The target is pancreatic beta cell growth factor from Mesocricetus auratus.

Target sequence: EESQKKLPSSRITCPQGSVAYGSYCYSLILIPQTWSNAELSCQMHFSGHLAFLLSTGEITFVSSLVKNSLTAYQYIWIGLHDPSHGTLPNGSGWKWSSSNVLTFYNWERNPSIAADRGYCAVLSQKSGFQKWRDFNCENELPYICKFKV

Starting binder sequence: MRKLTEEEKDFIIAKMFKEMNKAFEREFNKAAKEQGLSDEERKKRFKVSLKYHKEFLKSFEAFIRSQ

This is the structural model for those sequences.
């Protein structure tokens, strides 16, 4: 099991079809699902979550992953959602499905203002798949799972 | 929890992959039409996107077989 020196979280071997960044593996699933079903899929198949994005470097990596797939979709699910459906003030209901603390923000638009706002979040093709946009959770979209092995 | 035999895994994988491939192609073509892609651009993108889809299927198969 151990080769020469092994630290549990410092060595990343990702399953076929997923790509490593930092201490996590990422898989782009191009079969559309609603946000909830996509999150469930990530939990059930990878013991992970829809992608929770904590830095600009991670955003750049994820953007490249999506762009390189040449998907025809303009929006890709990530793990941000507001389960309060806007009842908490100033967007304070938004959180990662992974329960990571939301302290890094990269919104394309203010998710708390628009009359047509949604309560789940996507990466938008318009932003080069870098910025987050609020989106209707019931739409079926491709998604990114983030997980550890 | 009941463990699956290799024959049961083969059946599940074959059935699920058939449905997943149909859904992938249908939804890719739907998205391409909505984006207004030309036939040339659609074929180019489909080839690459299909590669990503097939890599996911391999990881999904590995998951099923590990159960």
């Amino acid at each position: 099991e151990e080769s020469q020196k092994k630290l549990p979280s410092s060595r990343i071997t990702c399953p076929q079809g997923s790509v490593a960044y930092g201490s996590y593996c990422y898989s782009l699933i191009l079969i559309p699902q609603t946000w909830s079903n996509a999150e469930l899929s990530c939990q059930m198949h990878f013991s992970g979550h829809l992608a929770f994005l904590l830095s600009t470097g991670e955003i750049t990596f994820v953007s490249s992953l999506v762009k390189n797939s040449l998907t025809a979709y303009q929006y890709i699910w990530i793990g941000l959602h507001d389960p309060s459906h806007g009842t908490l003030p100033n967007g304070s209901g938004w959180k990662w499905s992974s329960s990571n603390v939301l302290t890094f923000y990269n919104w394309e638009r203010n998710p708390s203002i628009a009359a047509d706002r949604g309560y789940c979040a996507v990466l938008s093709q318009k932003s080069g798949f870098q910025k987050w946009r609020d989106f209707n959770c019931e739409n079926e979209l491709p998604y990114i799972c983030k997980f550890k092995v | 929890m009941r463990k699956l035999t290799e024959e049961e895994k083969d059946f599940i994988i074959a059935k699920m992959f058939k449905e997943m491939n149909k859904a992938f192609e249908r939804e890719f073509n739907k998205a391409a039409k909505e984006q207004g892609l030309s036939d040339e651009e659609r074929k180019k993108r489909f080839k690459v996107s299909l590669k990503y889809h097939k890599e996911f299927l391999k990881s999904f198969e590995a998951f099923i077989r590990s159960q």

All structures and outcomes here are computed predictions, and none has been tested by experiment.

## Round 1: R45V/Y52E

As a result of R45V/Y52E, in the binder's second helix, predicted affinity falls sharply. In the starting design, R45 rests on target L70 and hydrogen-bonds to the backbone of target T71, while Y52 lies against target N68 and S69. The variant has no reliable bound model. Valine cannot make arginine's hydrogen bond and glutamate lacks tyrosine's broad ring, so either edit could be responsible. The start remains the working design.

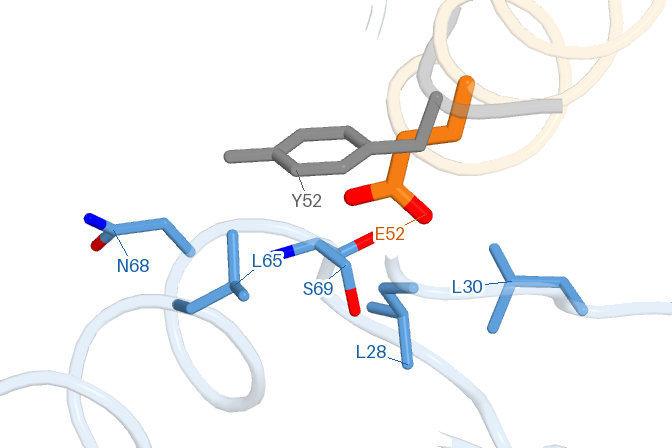
Y52E is overlaid on the earlier pose near target N68 and S69, with the old side chain gray, the new one orange and target residues blue. In every panel, a dashed line is a polar contact in that particular model; a bond that most other predictions lack is treated as absent in the text.

## Round 2: M20V/E55L

Here M20V/E55L is examined. Predicted binding is essentially unaffected by it. In the first helix, valine keeps methionine's contact with target I31, which binder F24 now also touches. In the second, E55 hydrogen-bonds to target Q16 and rests on target G17, whereas leucine only grazes them. That hydrogen bond may be dispensable, or small gains and losses may cancel. Neither edit is kept.

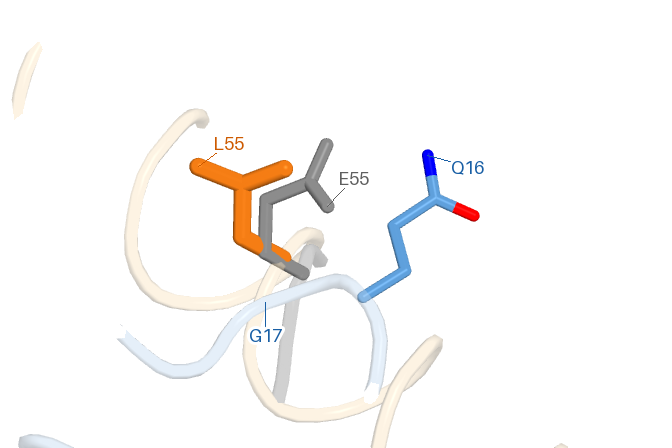
E55L is shown beside target Q16 and G17.

## Round 3: V48T/S49A

The binder is altered by V48T/S49A. Its modelled grip on the target is thereby greatly loosened. In the second helix, V48 sits against target S69 and L70. S49 bonds backbone to backbone with target S69, and its hydroxyl hydrogen-bonds to the backbone of target S69, L70 and T71. The variant cannot be placed with confidence. Alanine removes that hydroxyl and threonine makes a nonpolar contact more polar, so both edits are suspect, and both are dropped.

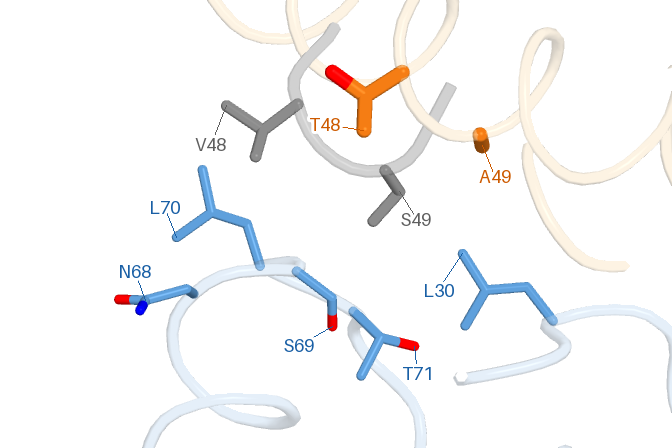
V48T/S49A is shown with target S69, L70 and T71.

## Round 4: S49V

Consider S49V, which is predicted to worsen binding severely. With the serine alone replaced, there is again no dependable pose. Valine's branched, nonpolar side chain cannot hydrogen-bond to the target backbone from S69 to T71, and may also crowd it. The working design keeps S49.

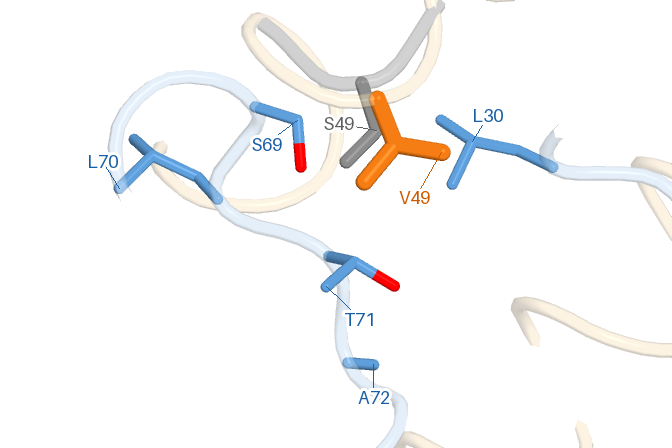
S49V is laid onto the earlier pose beside target S69, L70 and T71.

## Round 5: F63Y

When binding is assessed for the F63Y variant, it is predicted to bind less strongly than the working design. F63, near the end of the second helix, leans on target H45. Tyrosine keeps the ring but adds a hydroxyl, which may be costly to shield from water without a partner. The new contacts are too uncertain to confirm this, and the edit is set aside.

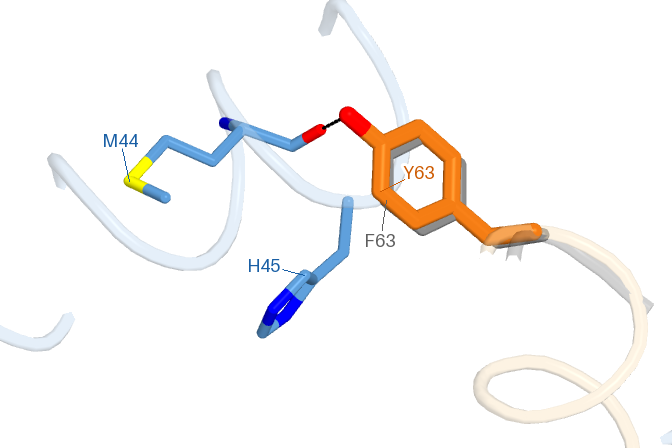
F63Y is shown next to target M44 and H45.

## Round 6: F24I

As a result of F24I, computed affinity drops steeply. F24 extends from the first helix to meet target L30, while the variant has no trustworthy placement. Isoleucine is also hydrophobic, but it is shorter and branches near the backbone, which suggests that this contact needs the reach or flat face of the ring. F24 stays.

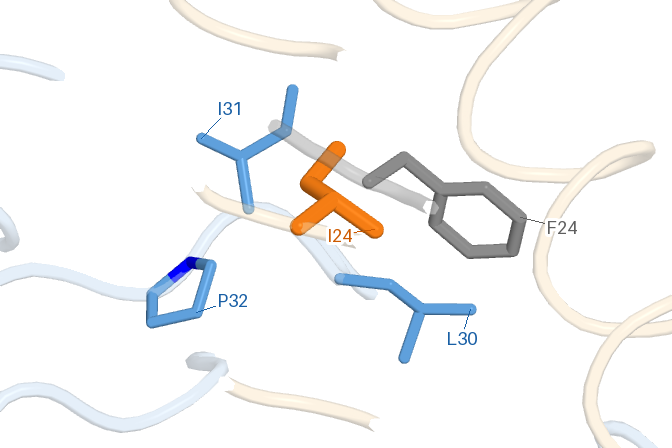
F24I is shown with target L30, I31 and P32.

## Round 7: S59E

Here S59E is examined. Modelled binding is diminished by it. S59, in the second helix, only brushes target Q16 and F46, and where the glutamate would sit is unresolved. Losing such light contacts hardly explains the result, though a longer, charged side chain may be unwelcome beside the nonpolar ring of target F46. The serine is retained.

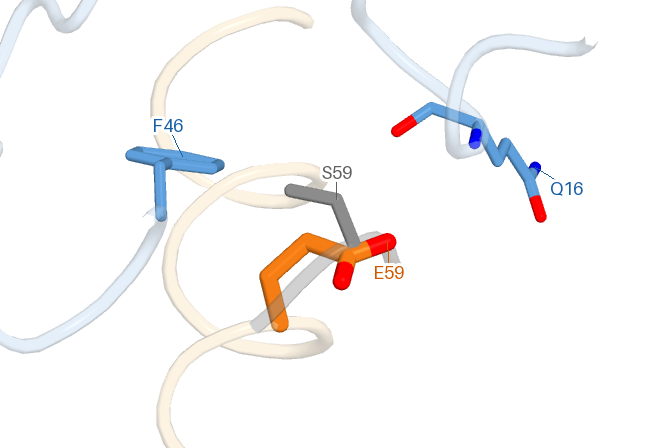
S59E is shown near target Q16 and F46.

## Round 8: F28V

The binder is altered by F28V, and its predicted hold on the target becomes much looser. F28, in the first helix, covers target A72, and no convincing complex emerges with valine. Since alanine offers only a methyl group, the binder probably has to supply the bulk that closes the gap. The edit is discarded.

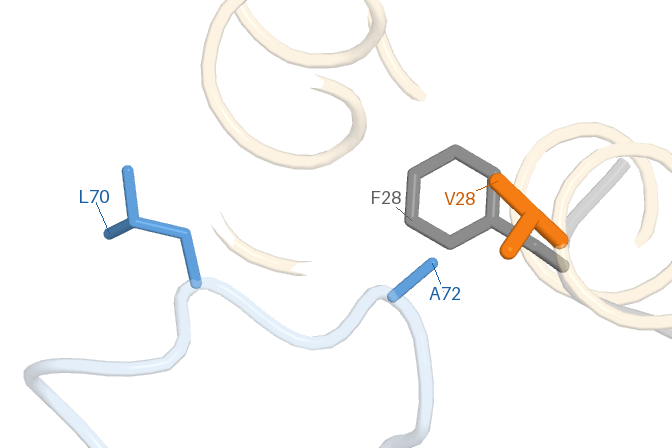
F28V is superimposed on the earlier pose by target L70 and A72.

## Round 9: E55A/F56Y

Consider E55A/F56Y, which is expected to improve binding greatly. Both positions lie in the second helix. A55 gives up glutamate's hydrogen bond to target Q16 but still touches target G17. Y56 preserves the ring's contacts with target I29 and F46 and adds a hydrogen bond to target H45. Farther off, binder Q35 gains a hydrogen bond to the backbone of target A72.

Adding a polar partner while keeping the packing is a plausible source of the gain, although this round cannot separate the edits. The pair enters the working design.

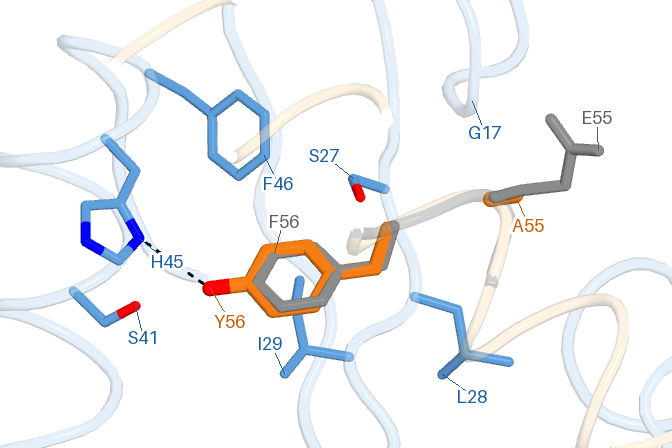
E55A/F56Y is shown among target G17, I29, H45 and F46.

## Round 10: Y56F

Binding is next assessed for the Y56F variant, which is computed to bind less strongly than the working design. Phenylalanine still meets target I29 and F46, but the hydrogen bond to target H45 disappears. So do binder Q35's bond to target A72 and binder S59's contact with target F46.

Because A55 is unchanged, this comparison isolates the tyrosine hydroxyl and credits it with at least part of the previous gain. Unlike the hydroxyl tried at binder position 63, it has an identifiable partner. Y56 stays.

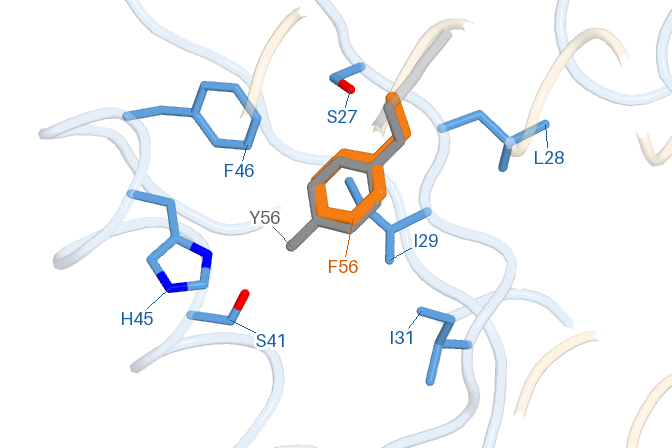
Y56F is shown with target I29, H45 and F46.

## Round 11: S49E

As a result of S49E, modelled affinity decreases greatly. In the working design, S49 hydrogen-bonds to the backbone of target S69 and L70, while the variant yields no credible pose. Glutamate is polar, but it is much longer and, when charged, cannot donate a hydrogen bond as serine does. Polarity alone seems insufficient, and the edit is dropped.

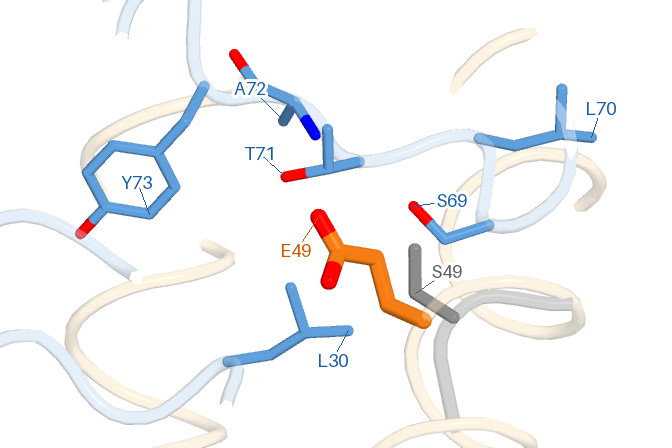
S49E is overlaid on the earlier pose near target S69, L70 and T71.

## Round 12: Q35W

Here Q35W is examined. Predicted binding is enhanced by it. At the end of the first helix, Q35 touches target Q74 and hydrogen-bonds to the backbone of target A72. Tryptophan gives up that bond and spreads across target A72, Q74 and Q125, while binder S49 regains its bond to the backbone of target T71. Covering these loops with a broad ring seems worth more than a hydrogen bond from flexible glutamine. W35 is carried forward.

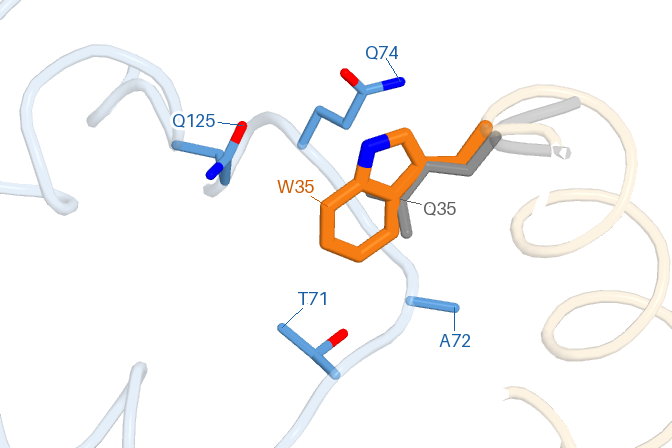
Q35W is shown against target A72, Q74 and Q125.

## Round 13: R45V

The binder is altered by R45V, this time alone. Its computed grip is thereby drastically loosened, and its position on the target becomes uncertain. Arginine's long chain lies along target L70 and hydrogen-bonds to the backbone of target T71, a combination that short, nonpolar valine cannot reproduce. This edit could account for the loss in round 1, though that does not show Y52E to be harmless. R45 is kept.

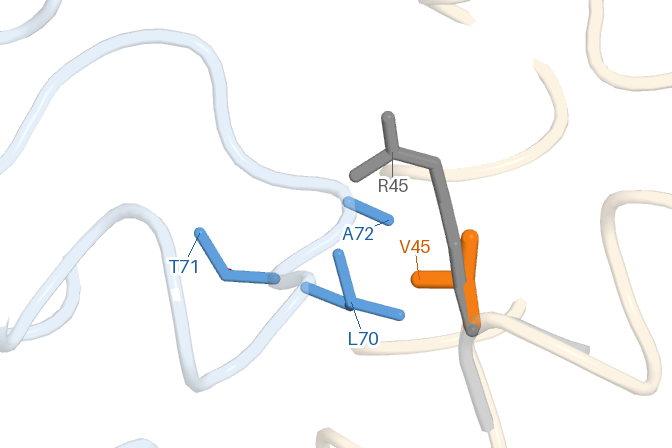
R45V is laid onto the earlier pose beside target L70, T71 and A72.

## Round 14: S49M

Consider S49M, which makes predicted binding far worse and leaves no reliable model of the complex. Methionine is flexible and unbranched, yet its side chain cannot replace serine's bonds to the backbone of target S69, L70 and T71. Together with valine, glutamate and the paired alanine edit, this suggests a site that needs both small size and a hydroxyl. The working design is unchanged.

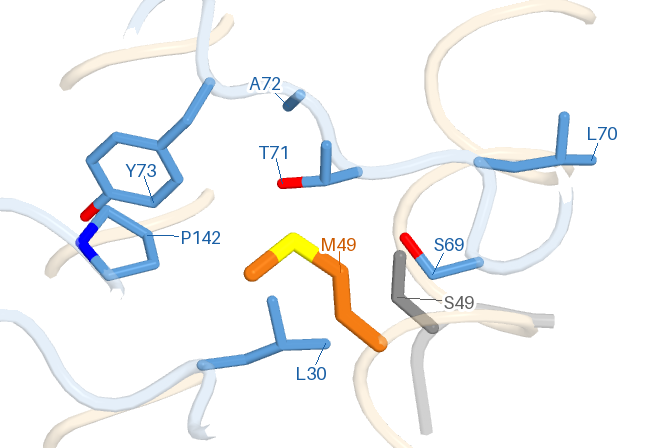
S49M is superimposed on the earlier pose near target S69, L70 and T71.

## Round 15: E27G

When binding is assessed for the E27G variant, it is predicted to bind more strongly than the working design. In the first helix, E27 touches target P32 and hydrogen-bonds through its own backbone to target Y73. Glycine keeps that bond and loses the proline contact. Elsewhere, binder L37 now meets target A72 and binder Y56 reaches target I31, while binder S49 loses its bond to target T71 and binder A55 leaves target G17.

Glycine usually destabilizes a helix, and these mixed changes offer no clear explanation. Removing the glutamate may let the binder settle more favorably. G27 joins the working design.

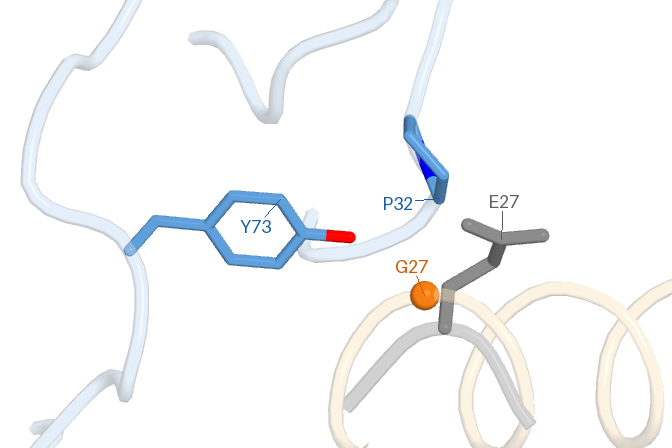
E27G is shown with target P32 and Y73.

## Round 16: L37I/R45W

As a result of L37I/R45W, expected affinity decreases sharply. Beforehand, L37, in the loop between the binder's helices, touches target A72, and R45 engages target L70 and T71. The variant adopts a different pose, with W45 against target L40, S41, M44 and H45, and I37 just skimming target L40. Losing the arginine is a likely cause, given round 13, but L37I is not tested separately. Neither edit is kept.

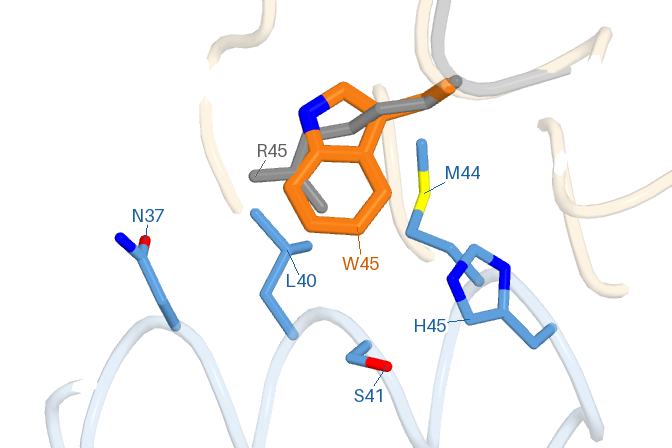
R45W is shown with the old binder laid onto the new pose, near target L40, S41, M44 and H45.

## Round 17: F63W

Here F63W is examined. Computed binding is about the same with it. Tryptophan leans on target H45 as phenylalanine does, and its larger ring finds no additional partner. Size alone therefore seems unlikely to explain the loss with tyrosine at this position. The working design keeps F63.

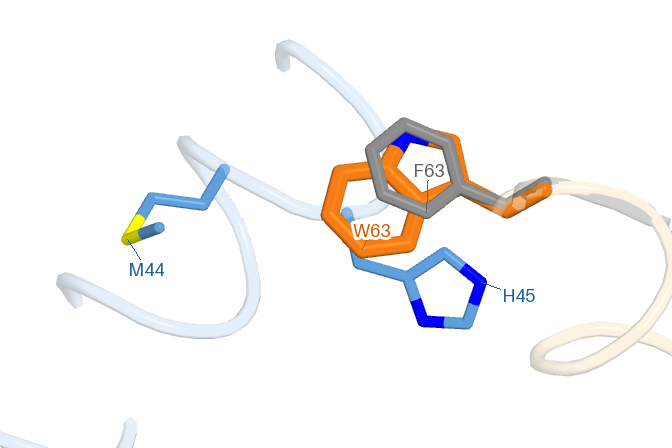
F63W is shown beside target M44 and H45.

## The resulting design

The best design overall is that of round 15. It carries E27G/Q35W/E55A/F56Y and is predicted to bind far better than the start, in a confidently modelled complex.

Final binder sequence: MRKLTEEEKDFIIAKMFKEMNKAFERGFNKAAKEWGLSDEERKKRFKVSLKYHKAYLKSFEAFIRSQ

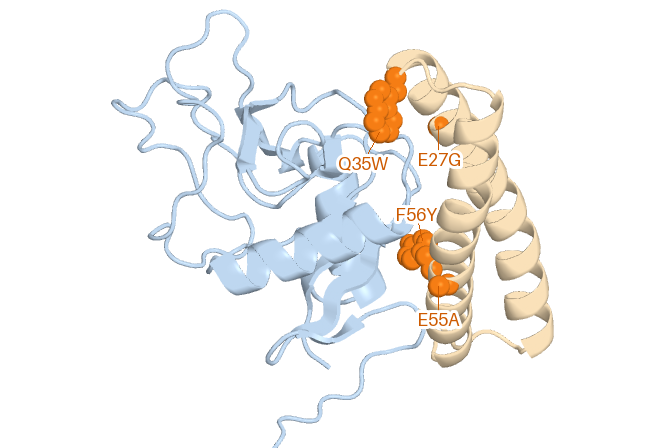
The whole final complex shows the target in pale blue and the binder in pale orange, with side chains that differ from the start as orange spheres.

## What this target wants from a binder

The predictions favor a binder that holds the target's S69 to A72 stretch through both backbone hydrogen bonds and packing. That calls for a small hydroxyl-bearing serine at binder position 49, a long, hydrogen-bond-donating arginine at 45 and a phenylalanine ring at 28. Binder V48 and Y52 pack alongside, though their individual worth is untested.

Around that center, the predictions favor aromatic side chains: F24 on target L30, W35 across target A72, Q74 and Q125, and phenylalanine or tryptophan at 63 on target H45. Binder position 56 does better with tyrosine, whose ring meets target I29, I31 and F46 while its hydroxyl reaches target H45. Glycine is preferred to glutamate at binder position 27, where the backbone makes the hydrogen bond, and alanine appears sufficient at 55.

The binder edits to avoid, by these predictions, are replacing S49 or R45, shrinking F24 or F28 to branched aliphatic residues, and placing glutamate at 59 or tyrosine at 63.